A glutamate flanked by an arginine and a phenylalanine marks this site on a protein-tyrosine-phosphatase from Bacteroidota. It lies in a short helical stretch, just before a loop rich in polar and acidic residues. All structures and outcomes here are computed, so each statement about binding is a prediction from a modelled interface.

The target sequence is: MIHVLFVCLGNICRSPVAEGVFRKLVEDAGLSDAIQCDSAGTASYHIGNLPDRRMRQVAAQNGIQLIHKSRKLNGDDFYTFDYILAMDEINFDDIRNQSYRSSGFFYPEDRLFLYREFDPVQDGSSDVPDPYYEDISVFEDVFRMVERCGVQFLEFLIQKNQLKQ

The starting design is a helical minibinder: MKEKIEKTYRDFLEALEQAKRELTEEELEKILEKTIKGFKKNLKNEMKKAEKQGKSEEEKLRVFVRTFRRFVFKFQLSALKVKRRKAQ

The predicted pose of the binder on its target:
């Protein structure tokens, strides 16, 4: 079983939709018995809340129900998860720092990625932008972005772990 | 950090050898041209951002490694897509 964790700041916009989209891709590929995923936030502001209503609306329009309740990234996550996907560079640095504070070691660099490392669109940015203070169009952009990344990341996992589809 | 760059380079060489076995020279040339163009664009932008942020040389090397990994992932995906079209 491969465990995947998506991480952003609040765990209400970017990481929940990345999780929901990725879970759907895994299910559609028939790999639910081999790959599981979850999401978490680097901050505690929204613990216990459903994803942002705007992100839930965009996901629902694409056939994906986001039901994950926000939680904070914790020390056990660094032992439970095989791959951690950061939504932006700030999230990436926070994950590394929290791993070091928790255990005295940085999470392995070959299992920690910026999610857009898997984006086939090469527009010069490495971040999934935070849509929280933006118009609904940015929520839609985030959805398409995590969808593209999810397709390529699933392919990476299949090839690296020799998974049978 | 040297080790991470070398690992990513070896991953690319392995992907390149696999693509040479599976694709024509013309197909491979097209994929390389496109993905190298994207790599150059991403690297330029990421290094400008890192310089403006005052990142250390070690931090800049991490940015390079991640940008290079993105190039390798894009190349692998592009080659896989061509392989799949030929099989259809």
């Amino acid at each position: 079983m491969i465990h995947v964790l998506f991480v952003c700041l609040g765990n209400i916009c970017r990481s929940p939709v990345a999780e929901g989209v990725f879970r759907k891709l895994v299910e559609d590929a028939g790999l639910s018995d081999a790959i599981q995923c979850d999401s978490a936030g680097t901050a505690s502001y929204h613990i216990g809340n459903l994803p942002d209503r705007r992100m839930r609306q965009v996901a629902a329009q694409n056939g994906i129900q986001l039901i994950h309740k926000s939680r904070k990234l914790n020390g056990d996550d660094f032992y439970t998860f095989d791959y951690i996907l950061a939504m932006d560079e700030i999230n990436f640095d926070d994950i590394r720092n929290q791993s070091y504070r928790s255990s005295g070691f940085f999470y392995p660099e070959d299992r920690l990625f910026l999610y857009r490392e898997f984006d086939p669109v090469q527009d010069g940015s490495s971040d999934v932008p935070d849509p929280y203070y933006e118009d609904i169009s940015v929520f839609e952009d985030v959805f398409r972005m995590v969808e593209r990344c999810g397709v390529q990341f699933l392919e990476f996992l299949i090839q690296k772990n020799q998974l049978k589809q | 950090m040297k080790e991470k760059i070398e690992k990513t380079y070896r991953d690319f060489l392995e992907a390149l050898e696999q693509a040479k076995r599976e694709l024509t020279e013309e197909e491979l040339e097209k994929i390389l041209e496109k993905t190298i163009k994207g790599f150059k664009k991403n690297l330029k932008n990421e290094m400008k951002k890192a310089e403006k942020q005052g990142k250390s040389e070690e931090e800049k090397l991490r940015v390079f490694v991640r940008t290079f990994r993105r190039f390798v992932f894009k190349f692998q995906l592009s080659a896989l897509k061509v392989k799949r079209r030929k099989a259809q």

The binder has 88 residues, and every residue numbered 89 or higher belongs to the target, including that glutamate, E117. Binder helix 3 lies across E117 and its neighbours, while helix 2 follows the target loop from Q122 to D127.

Round 1 introduces V63N in helix 3, and the variant is predicted to bind far worse than the start. V63 only grazes target E89, yet with asparagine there the binder has no reliable placement. So slight a contact does not explain the loss, which may reflect poorer packing or helix stability within the binder.

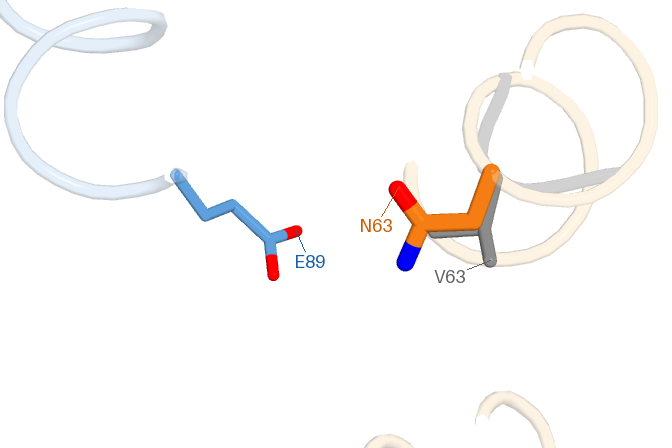
V63N is laid onto the earlier pose near target E89, with the old side chain gray, the new one orange and target residues blue. These views use one predicted model apiece and draw its polar contacts as dashes; a bond that most other predictions lack is treated as absent in the text.

In round 2, K34E/E46Q in helix 2 raises predicted affinity greatly, and this variant becomes the current lead. Position 34 goes from no lasting contact to brushing target Q122. E46 hydrogen-bonds to the S126 backbone but holds a negative charge near E89, whereas neutral Q46 bonds to S126 and the G124 backbone. Elsewhere, binder K74 loses its bond to the P120 backbone. Relief of charge repulsion is a plausible reason for the gain, although neither mutation is tested alone.

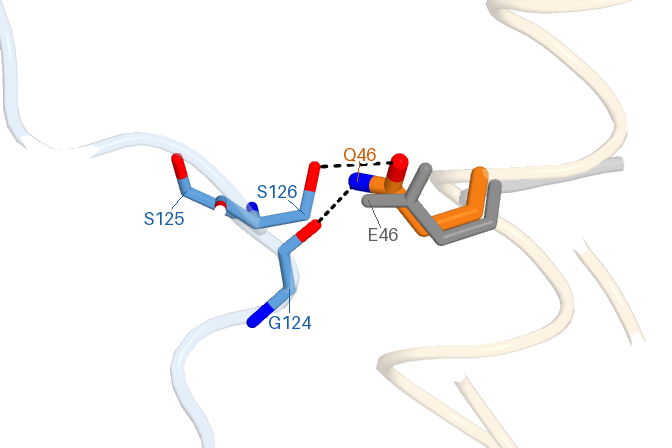
E46Q is shown beside target G124, S125 and S126.

With G38Q/Q46N in round 3, affinity probably sinks far below that of the current lead. In helix 2, G38 sits at the edge of target Q122, and Q46 bonds to G124 and S126. The variant cannot be docked with confidence. Asparagine may be too short to reach the loop, or glutamine may crowd the space that glycine leaves open.

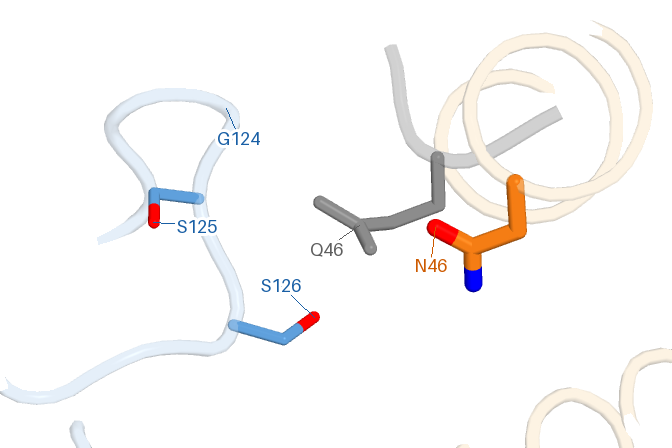
Q46N is shown with target G124, S125 and S126.

Against the current lead, N42E/R70E in round 4 likely loses on binding by a wide margin. Binder N42 bonds to the G124 backbone, while R70, in helix 3, bonds to the backbone of R116, V121 and S125. No dependable complex emerges for the variant. Glutamate cannot donate hydrogen bonds to backbone carbonyls, and both mutations bring negative charge toward an acidic surface, so either could be responsible.

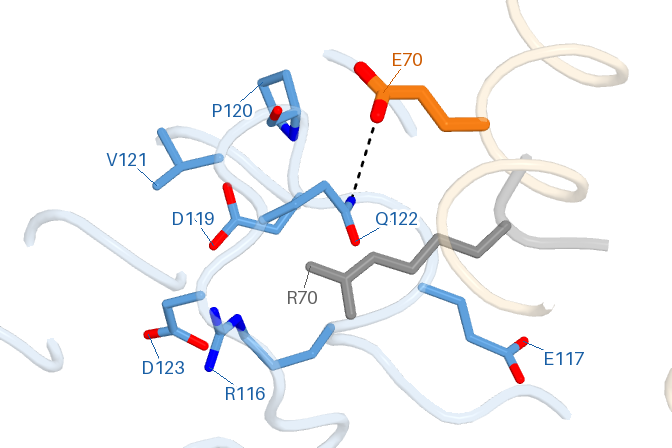
R70E is shown with target R116, E117 and the loop from D119 to D123.

The R70H variant of round 5 is dropped, as it is predicted to bind far worse. Besides making its backbone bonds, R70 rests against R116 and E117, and with histidine the binding mode becomes uncertain. This single mutation suggests that arginine's reach and hydrogen-bond donors matter enough to outweigh the like charge of nearby R116.

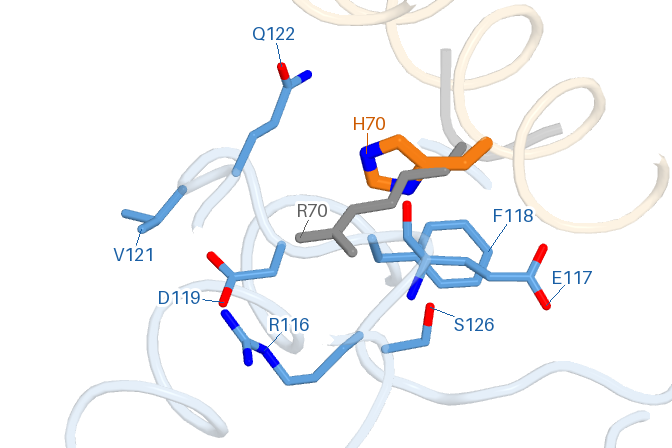
R70H is shown among target R116, E117, D119 and V121.

In round 6, F39W/R69L lowers predicted affinity sharply. F39, in helix 2, has only a glancing contact with Q122. R69, in helix 3, forms a salt bridge with E117, lies against F113 and bonds to the backbone of E109 and L112. The variant finds no convincing position. Leucine can make none of those polar contacts, though the bulkier tryptophan may also contribute.

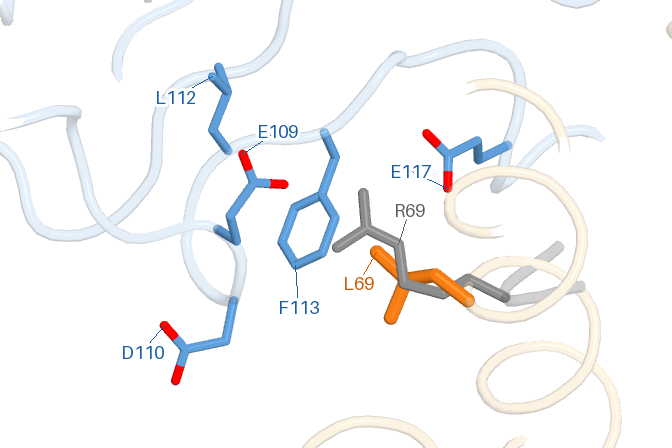
R69L is shown with target E109, L112, F113 and E117.

The affinity of K4R/R66H, in round 7, probably falls below that of the current lead. In helix 1, R4 preserves the lysine's salt bridge to E109. In helix 3, H66 still nestles against F92, L114 and E117 and adds a hydrogen bond to E117, but the arginine's salt bridge to E89 is gone. Helix 3 gains contacts elsewhere, while binder K41, N42 and N45 lose theirs with D123 and G124. The missing bridge and the looser hold on the loop may account for the decline.

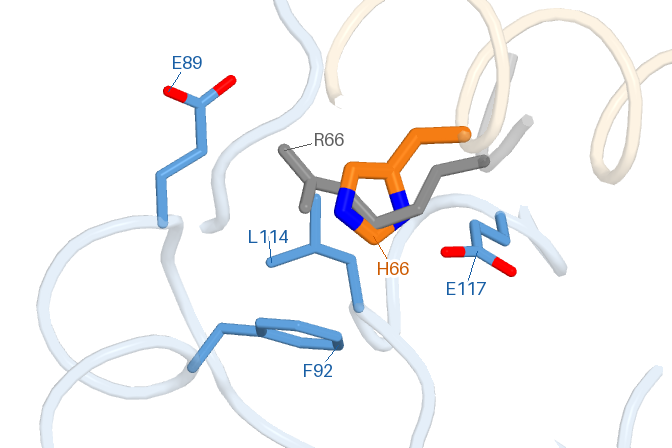
R66H is shown with target E89, F92, L114 and E117.

Round 8 brings Q53H/R66A, which likely loses heavily to the current lead on binding. Q53, in helix 2, scarcely reaches E89, whereas R66 pairs with it and covers F92 and L114. The variant's placement is unresolved. Alanine offers neither the charge nor the long side chain, which seems the likelier cause.

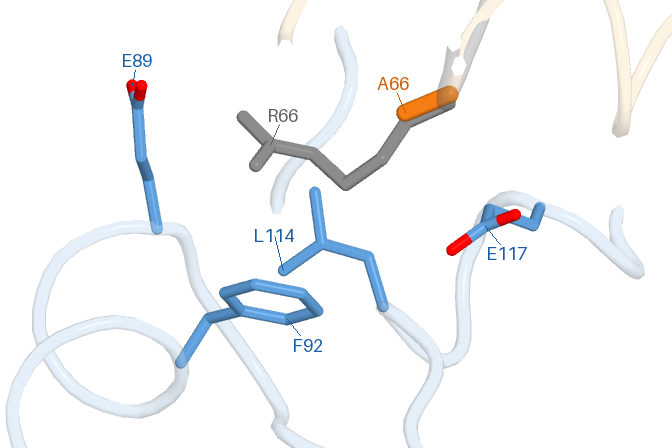
R66A is laid onto the earlier pose beside target E89, F92, L114 and E117.

The N42E/K49R variant of round 9 is expected to bind far worse and is set aside. In helix 2, N42 bonds to the G124 backbone and K49 forms salt bridges with E89 and D127. No trustworthy pose remains after the mutations. Since arginine keeps the positive charge, suspicion falls on placing glutamate beside the acidic loop, though the effects are not separated.

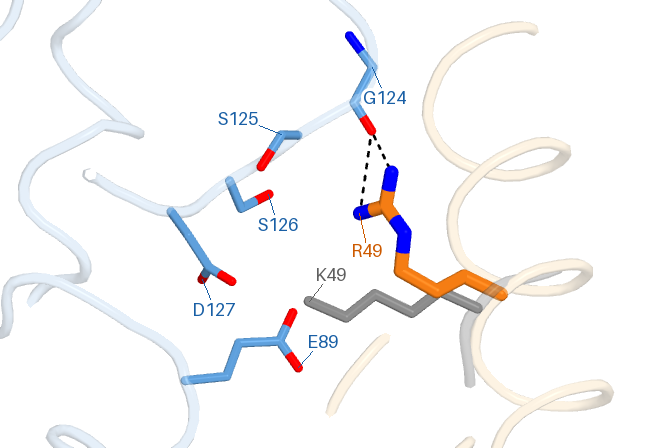
K49R is shown with target E89 and the loop from G124 to D127.

In round 10, T35Y/N42S in helix 2 cuts predicted affinity steeply. T35 only skims Q122, N42 holds the G124 backbone, and the variant has no well-defined interface. Serine may fall short of that backbone, or tyrosine may be too large for its surroundings.

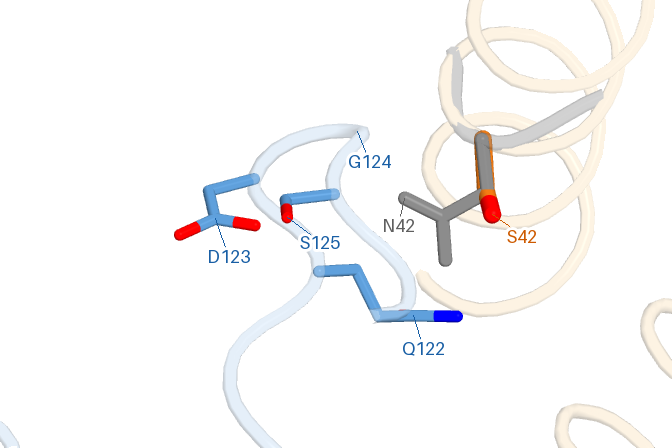
N42S is laid onto the earlier pose along target Q122 to S125.

With K49E/R66P in round 11, affinity probably drops far below the current lead's. The mutations remove the positive charges that pair with E89 and D127, and no reliable complex is modelled. Glutamate would be expected to repel those acids, and proline to distort helix 3.

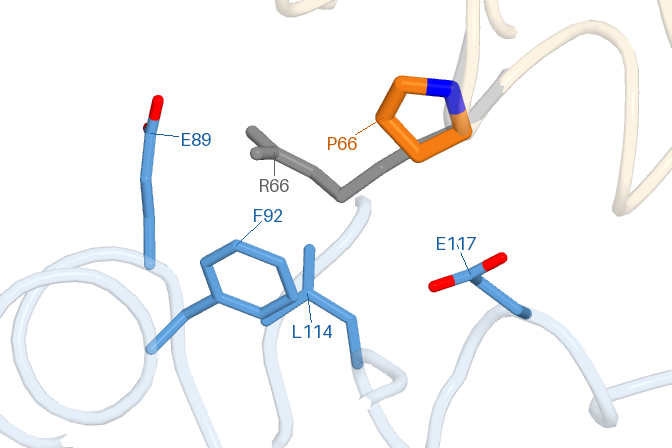
R66P is laid onto the earlier pose near target E89, F92, L114 and E117.

Against the current lead, R62K/R66K in round 12 likely loses badly on binding. R62, in helix 3, leans on target R96 despite their like charges, and R66 spans E89 and the adjacent hydrophobic patch. Both charges are retained, yet the variant cannot be placed with confidence. Arginine's length and flat guanidinium group therefore appear to matter at one or both positions.

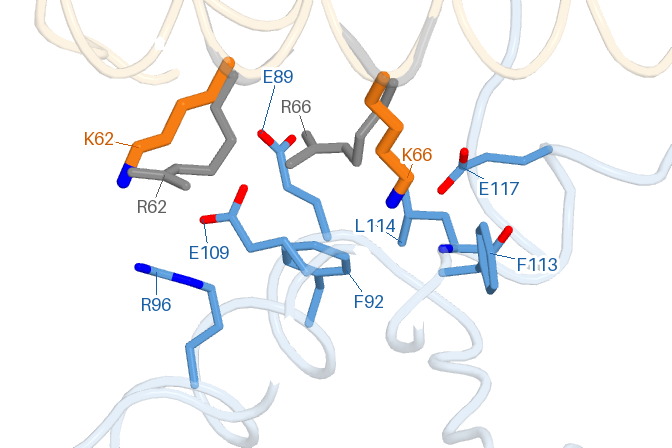
R62K and R66K are laid onto the earlier pose with target E89, F92, R96, L114 and E117.

The K41I variant of round 13 is predicted to bind better and becomes the current lead. K41, in helix 2, rests against D123, whereas I41 only brushes Q122, D123 and G124. Binder L80 gains contact with Q159, and K74 loses contact with Q122. These shifts do not clearly explain the gain, but lysine appears dispensable here.

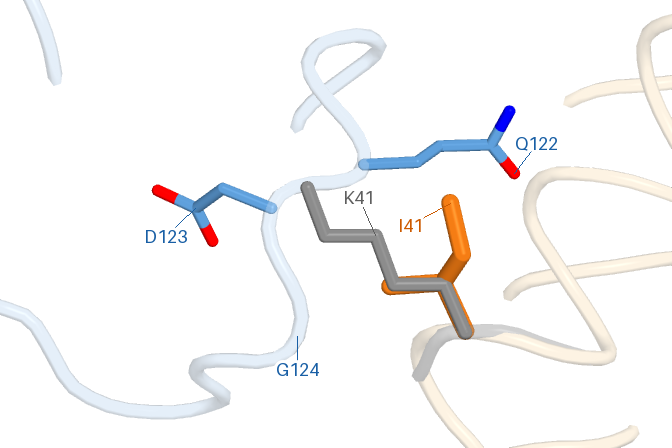
K41I is shown beside target Q122, D123 and G124.

In round 14, R66K/F73K lowers computed affinity greatly. R66 pairs with E89, while F73, also in helix 3, sits among F113, E117, F118 and F156 and bonds through its backbone to Q152. The variant yields no credible docking. A charged lysine is probably ill suited to that aromatic cluster, but R66K also features in round 12 and may share the blame.

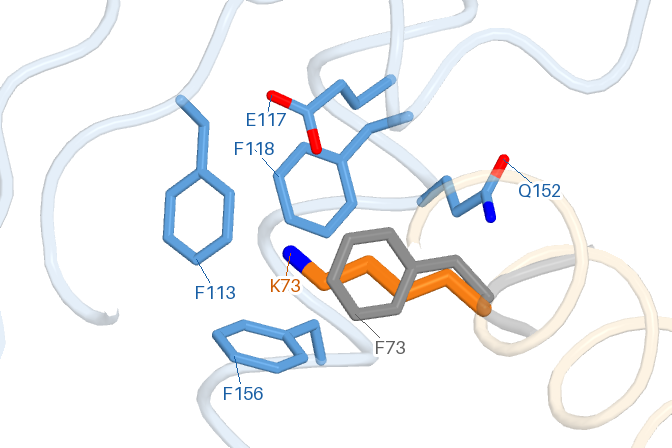
F73K is laid onto the earlier pose among target F113, E117, F118, Q152 and F156.

The affinity of K4L/K74Q, in round 15, probably rises above that of the current lead, and both mutations are carried forward. L4 lies against E109 as the lysine does. In helix 3, K74 simply rests on P120, whereas Q74 hydrogen-bonds to Q152 and the E117 backbone. Binder N42 gains a bond to Q122, and K7 meets D110 while nearing the like charge of K160. In exchange, R66 loses its packing against E117 and F73 its bond to Q152. The new amide bonds could explain the gain, although the leucine may contribute too.

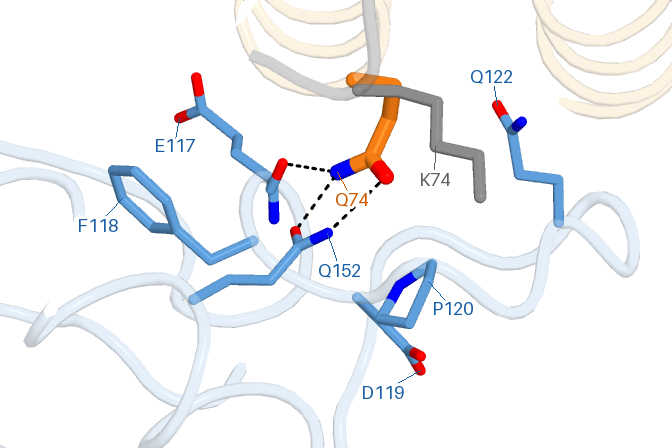
K74Q is shown with target E117, P120 and Q152.

Against the current lead, R69N in round 16 likely loses a great deal of binding. R69 links E117 to the backbone of E109 and L112, and with asparagine no secure pose is found. Together with round 6, this suggests that neither a short polar side chain nor a hydrophobic one replaces arginine's reach and charge.

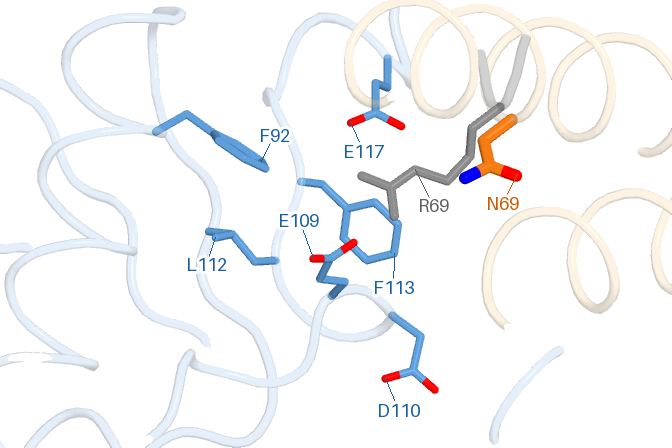
R69N is shown with target E109, L112, F113 and E117.

The best design overall carries K4L/K34E/K41I/E46Q/K74Q and is predicted to bind far better than the start. Its sequence is: MKELIEKTYRDFLEALEQAKRELTEEELEKILEETIKGFKINLKNQMKKAEKQGKSEEEKLRVFVRTFRRFVFQFQLSALKVKRRKAQ

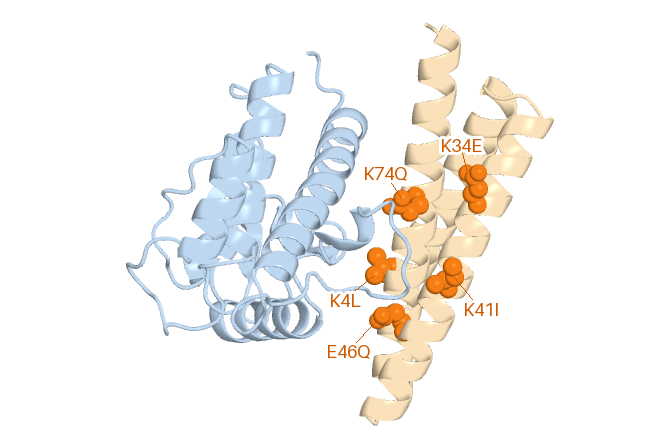
The final complex shows the target in pale blue and the binder in pale orange, with side chains that differ from the start as orange spheres.

Against this target, the predictions favor a helix that presents arginines and an aromatic ring to the region around E117. R69 pairs with that glutamate, and both R69 and R70 bond to exposed target backbone, with single mutations supporting arginine at each. The case for R66, which reaches E89 across F92 and L114, and for F73 in the phenylalanine cluster rests on contacts and paired mutations.

Around this core, the predictions favor neutral amides, with N42 and Q46 along the target loop and Q74 between E117 and Q152. They also favor keeping K49 near D127, with isoleucine at binder position 41 and valine at 63. They disfavor acidic side chains facing E89 or the loop, shorter substitutes for the core arginines or the loop-binding amides, charge in the aromatic cluster, and proline in helix 3.